# Reading a nanobody interface on oyster lysozyme 3

An aspartate on a helix, flanked by a histidine and nearby tyrosines, marks this site on lysozyme 3 from the oyster Crassostrea virginica. Which side chains should a nanobody bring to it?

Target sequence: SDAPCTNSGGVCQDDHLACHNGHYQSGLCTGGAHRRCCLTSASHTGSFSTGIVSQQCLQCICNVESGCKAIGCHFDVNSDSCGYFQIKEGYWHDCGSPGSSWRSCANDLACASKCVQAYMSRYIGFSGCSHSCESYARIHNGGPAGCKHTNTLGYWSHVHAQGCSHNSK

Starting nanobody: EVQLVESGGGLVQPGGSLRLSCAASGFTDEFDIFSWVRQAPGKGLEWIGRIIPGGDTVYNPSLKSLVTISRDNSKNTLYLQMNSLRAEDTATYYCARDDYRYYDFDYWGQGTTVTVSS

Predicted structure:
Amino acid sequence: SDAPCTNSGGVCQDDHLACHNGHYQSGLCTGGAHRRCCLTSASHTGSFSTGIVSQQCLQCICNVESGCKAIGCHFDVNSDSCGYFQIKEGYWHDCGSPGSSWRSCANDLACASKCVQAYMSRYIGFSGCSHSCESYARIHNGGPAGCKHTNTLGYWSHVHAQGCSHNSK
Amino acid sequence: EVQLVESGGGLVQPGGSLRLSCAASGFTDEFDIFSWVRQAPGKGLEWIGRIIPGGDTVYNPSLKSLVTISRDNSKNTLYLQMNSLRAEDTATYYCARDDYRYYDFDYWGQGTTVTVSS
């Protein structure tokens, strides 16, 4: 399978195509020798959109959701979740439907993070929770009141393990 | 017992307006979020919008200019105001409680039918 490449954040493609801002690595893709993993440098300044959620908190959530990669859409419980932050279509509507479509926005780091920022701006006050990464992570996982529900504590534990503390933003 | 009861449907002329009501009872969670959803004959469900207890609303972008959702807390009643109705707005209209974690609906009313016809 192509999983060794896609799990590393790459795309398997013919190496006659340009691998913009990246390099090819052999041995990570199925198919012939010229189908190689295009690994773009994550060190390019693809910072998240700014807002009430800190860059560190967004990074932790992004890592938990997708390894912080544009992983496309995958069926999750009752509908697809897409992209860097595994956003469902209803979430995308709640954040103001930025970009040209839900799927394209969710797989674009700037658009997806803008959506998360708008979602948290909409719901943190409604929730009554402190303005903290724990609250934002639990709202991301469990919806507008997720920071009040015990079924999101496991999710927070995974985000915390990424290096985000209870009191960080 | 939790209950959602829609009313206000009926026959209306093209270009007309209609206000639908949803009486909600038995819901004690202060975080309950409700949506209006419609289903045209032979079609799938189309989400119209949602409202939270504080009155903030989110709309399906394709319907935003045509509808207004509101809530009267004193009557535990939600409203859907529809203007400039057209034949394609003919549908059964439901109110439903949002399962906000998965964006699915776990309690539904019986629906009220709107027919837009000359």

All structures and binding effects here are model predictions, so experiments might disagree. Numbering runs sequentially along each chain, with no antibody scheme, making that aspartate the target's Asp94. Each trial compares one binder mutation with the baseline, the best design so far.

## Trial 1: valine 58 to lysine

In the binder's CDR2 loop, Val58 rests against the target's His93 and Asp94. What does lysine do here?

Prediction: The variant ranks lower and has no reliable pose. A long, charged side chain may fit poorly despite the nearby acid. Valine stays.

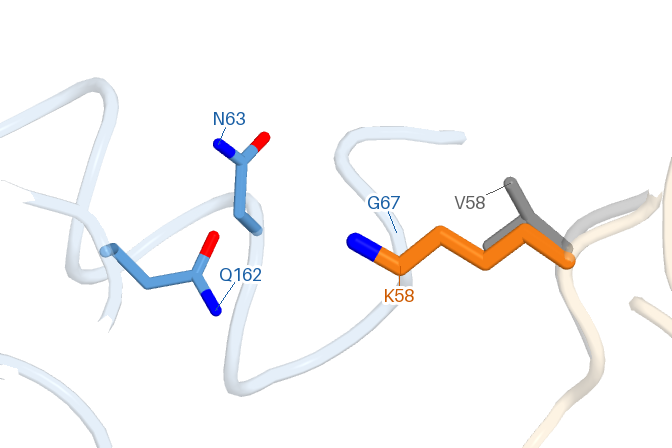
Valine 58 (gray) to lysine (orange), with the old binder overlaid on the new pose and target Asn63, Gly67 and Gln162 in blue. Only one of the repeated predictions is pictured each time, with dashes for its possible hydrogen bonds; only those that persist from model to model count as bonds in the text.

## Trial 2: phenylalanine 31 to glutamate

Phe31, in CDR1, lies against the target's Phe126, Ser127 and Ala145. What if an acid replaces the ring?

Prediction: Computed binding is about level. Glu31 keeps the Ala145 contact and hydrogen-bonds to target His149, perhaps offsetting the lost packing. The baseline keeps phenylalanine.

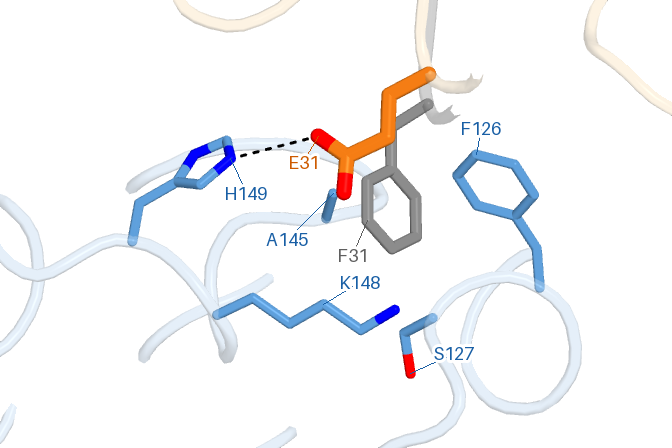
Phenylalanine 31 to glutamate, with target Phe126, Ala145 and His149.

## Trial 3: arginine 101 to threonine

Arg101, in CDR3, touches the target's Gly142. How does a short, branched threonine compare?

Prediction: It comes out behind in the prediction and is set aside. The pose is too uncertain for contacts to explain why.

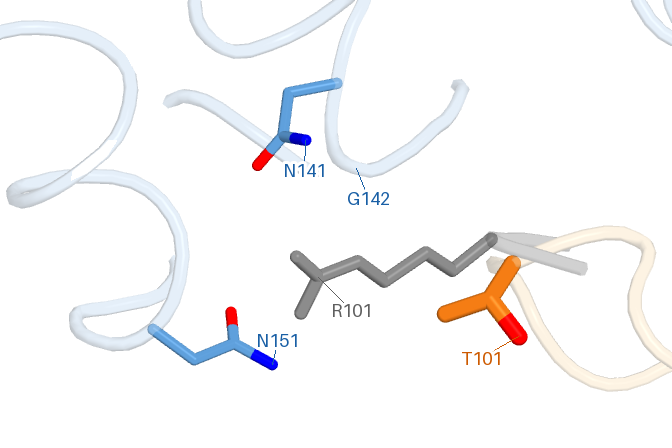
Arginine 101 to threonine, with target Asn141, Gly142 and Asn151.

## Trial 4: arginine 101 to serine

What happens when serine takes over from that same arginine beside target Gly142?

Prediction: The ranking hardly moves, and arginine remains. Length may be dispensable here, though this pose is also doubtful.

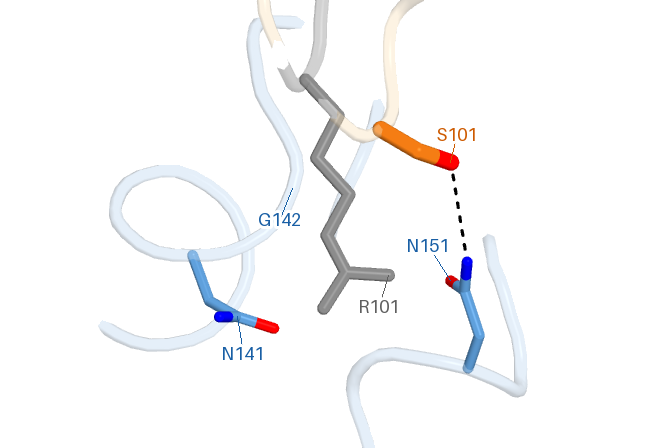
Arginine 101 to serine, with target Asn141, Gly142 and Asn151.

## Trial 5: aspartate 104 to tyrosine

Asp104, in CDR3, hydrogen-bonds to Asn78 on a target loop. How does an aromatic ring fare there?

Prediction: Predicted affinity rises, and Tyr104 joins the baseline. It leans on Asn78, while binder Tyr102 loses its backbone hydrogen bond to Asn78 and gains contact with target Lys88. The added packing may outweigh hydrogen bonds for which water competes.

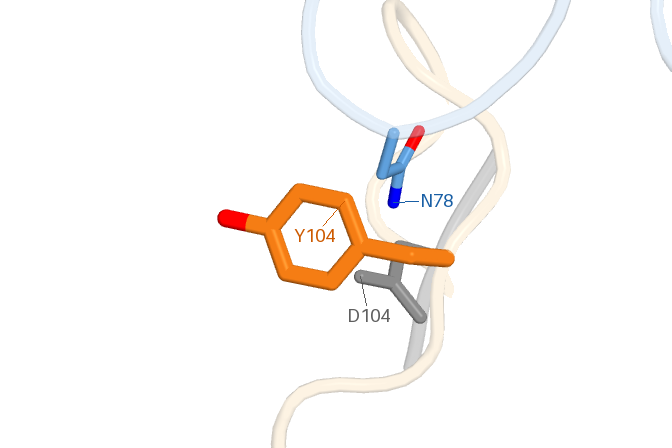
Aspartate 104 to tyrosine, with target Asn78.

## Trial 6: isoleucine 52 to alanine

Ile52, in CDR2, nestles against the target's helical Tyr123 and Phe126. What follows from trimming it to alanine?

Prediction: Predicted affinity falls sharply, and no dependable pose emerges. A lone methyl group probably cannot cover those rings as isoleucine does. Ile52 stays.

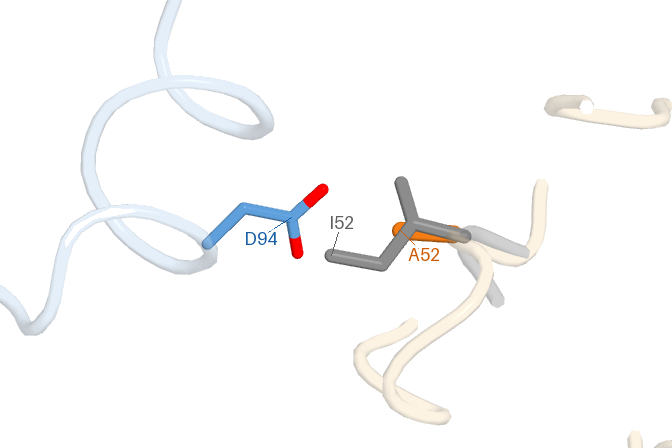
Isoleucine 52 to alanine, with target Asp94 and the old binder overlaid on the new pose.

## Trial 7: arginine 101 to isoleucine

Binder Arg101 now touches target Asn141 and Gly142 and hydrogen-bonds to the Asn141 backbone. What does a nonpolar isoleucine change?

Prediction: Predicted affinity holds roughly steady, so arginine is kept. Ile101 touches only Gly142, and contacts elsewhere reshuffle. The bond to Asn141 appears replaceable.

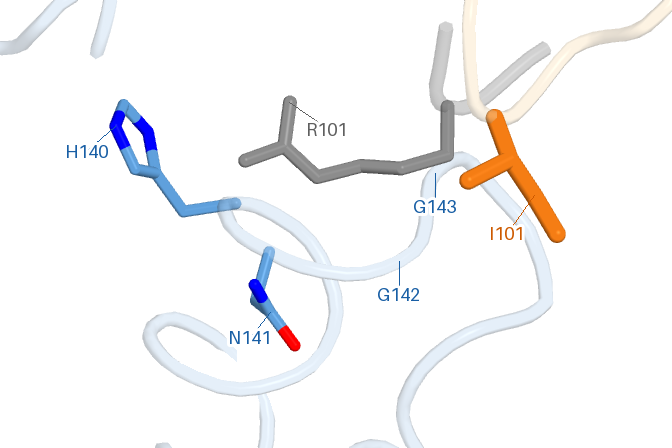
Arginine 101 to isoleucine, with target Asn141, Gly142 and Gly143.

## Trial 8: tyrosine 102 to asparagine

Tyr102, in CDR3, spans the target's Val77 and Lys88. Where does a small amide rank?

Prediction: It ranks lower, leaving tyrosine in place. Asn102 reaches Val77 but not Lys88, and binder Val58 shifts from target His93 and Asp94 to Arg122. The ring's breadth probably helps seat the binder.

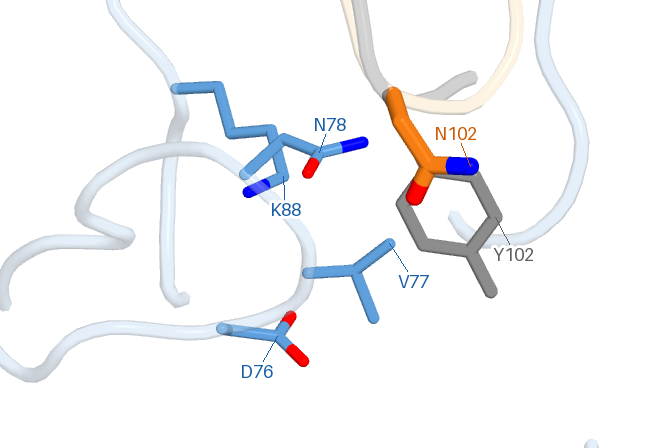
Tyrosine 102 to asparagine, with target Val77, Asn78 and Lys88.

## Trial 9: isoleucine 33 to methionine

Ile33, in CDR1, sits against target Pro144. What comes of a longer, unbranched methionine?

Prediction: Predicted affinity increases greatly, and Met33 is carried forward. It only grazes target Asp94, Tyr123 and Pro144, so its own contacts do not explain the gain. Its flexibility may let neighbors settle, since binder Glu30, Phe31 and Tyr100 pick up target Phe126, Ser127 and Ala145, respectively.

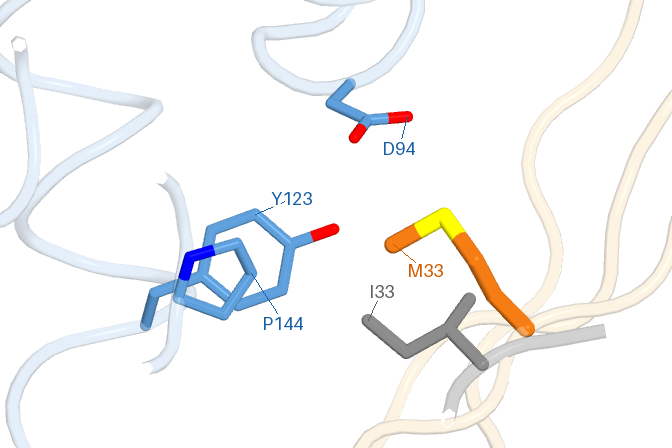
Isoleucine 33 to methionine, with target Asp94, Tyr123 and Pro144.

## Trial 10: arginine 101 to serine

With Met33 and Tyr104 present, binder Arg101 hydrogen-bonds to target Asn141 and touches Gly142. How does serine do in this setting?

Prediction: Computed binding is essentially unchanged, and the baseline stands. Ser101 touches Gly142 and hydrogen-bonds to its backbone, apparently an even trade.

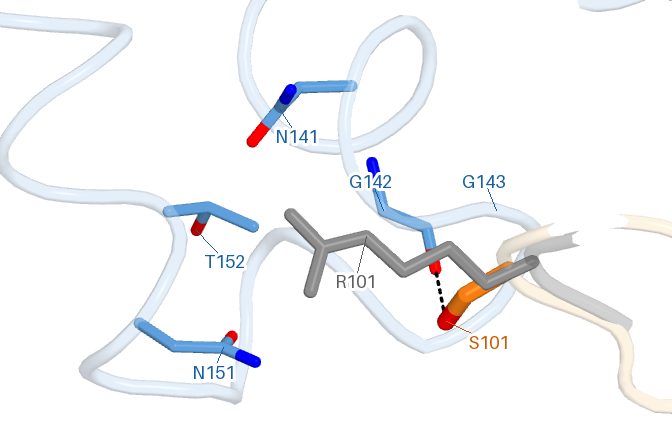
Arginine 101 to serine, with target Asn141, Gly142 and Gly143.

## Trial 11: valine 58 to aspartate

Binder Val58 now contacts just Asp94 on the target. What is the effect of a similarly sized aspartate?

Prediction: Computed binding goes down steeply, with no trustworthy pose, so valine remains. The acids may repel each other, but lysine also ranks lower, suggesting a preference for a compact, uncharged residue.

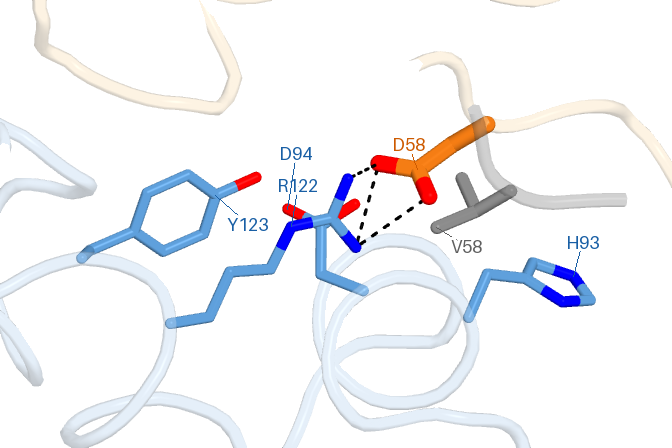
Valine 58 to aspartate, with target His93, Asp94 and Arg122.

## Trial 12: tyrosine 103 to glutamine

Tyr103, in CDR3, presses against the target's Gly90, Tyr91 and Asp94, hydrogen-bonding to the last. Glutamine can also donate hydrogen bonds, so how does it compare?

Prediction: It comes out far behind in the prediction. The pose shifts, and Gln103 merely brushes target Asn78. Tyrosine, which is retained, likely both covers the helix and holds its hydroxyl toward Asp94.

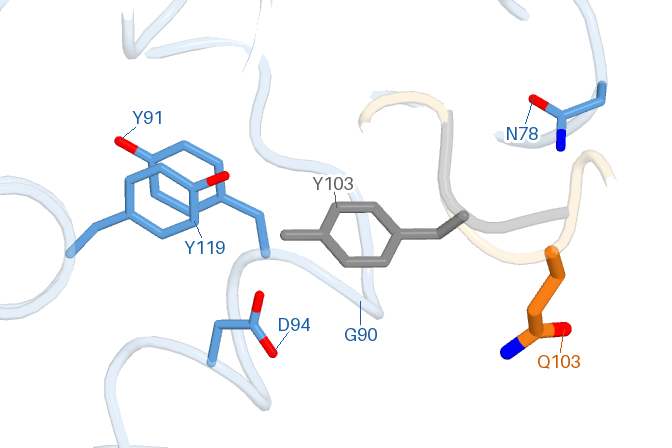
Tyrosine 103 to glutamine, with target Asn78, Gly90, Tyr91 and Asp94.

## Trial 13: arginine 101 to threonine

Binder Arg101 still bonds to target Asn141 and touches Gly142. What does threonine do on the current baseline?

Prediction: Computed binding goes up slightly, and Thr101 is adopted. Like serine, it touches Gly142 and hydrogen-bonds to its backbone, while binder Tyr100 gains target His149. These shared contacts leave threonine's small edge unexplained. Since it ranks lower in trial 3, its effect seems to depend on the surrounding design.

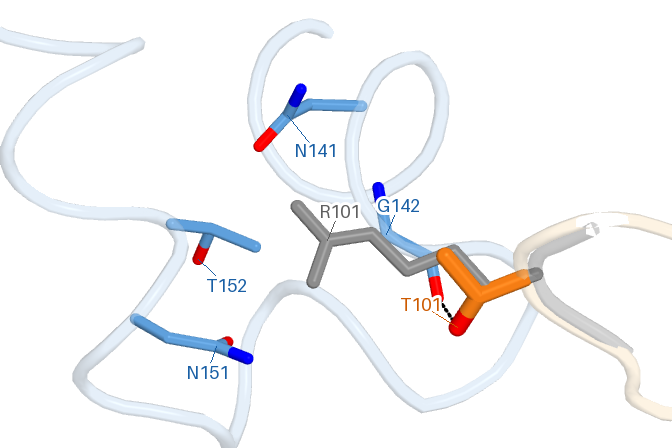
Arginine 101 to threonine, with target Asn141, Gly142 and Thr152.

## Trial 14: glutamate 30 to methionine

Glu30, in CDR1, lies against target Phe126. Does it matter if methionine faces that ring instead?

Prediction: The two rank about equally, and glutamate stays. Met30 makes the same contact, suggesting that charge matters little here.

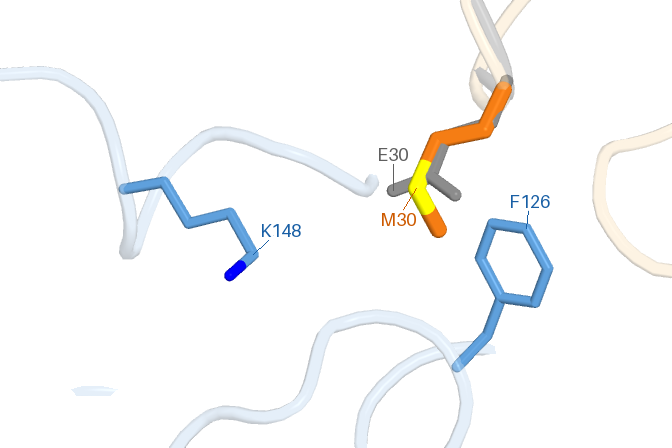
Glutamate 30 to methionine, with target Phe126 and Lys148.

## Met33, Thr101 and Tyr104 together

The best design combines isoleucine 33 to methionine, arginine 101 to threonine and aspartate 104 to tyrosine. It ranks far higher than the start, and its interface is modelled with confidence.

Final nanobody: EVQLVESGGGLVQPGGSLRLSCAASGFTDEFDMFSWVRQAPGKGLEWIGRIIPGGDTVYNPSLKSLVTISRDNSKNTLYLQMNSLRAEDTATYYCARDDYTYYYFDYWGQGTTVTVSS

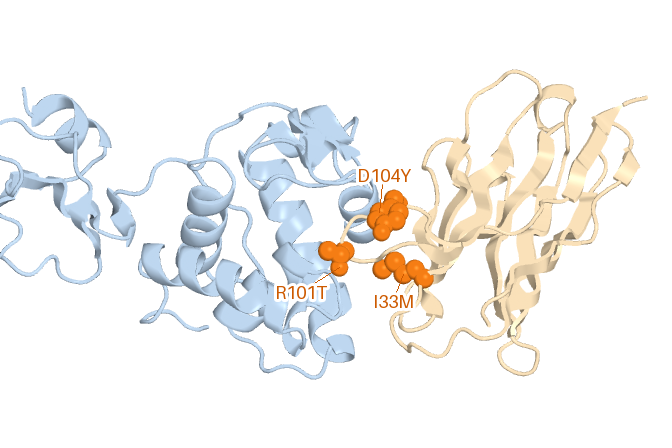
The final complex, with the target pale blue, the binder pale orange and side chains that differ from the start as orange spheres.

So what does this target want? Around its Asp94, the predictions favor a tyrosine at binder position 103 and a compact valine at 58. Against its Tyr123 helix, they favor hydrophobic bulk at 52. Binder Arg50 and Asp56 form modelled salt bridges to target Asp94 and Arg122, respectively, though no trial tests them.

Along the target's loops, the predictions favor flexible methionine at binder position 33 and tyrosines at 102 and 104. Positions 30, 31 and 101 look more tolerant, with threonine narrowly preferred at 101 in the final setting. The changes they argue against are a charge of either sign at 58, a shortened side chain at 52, and amides in place of the rings at 102 and 103.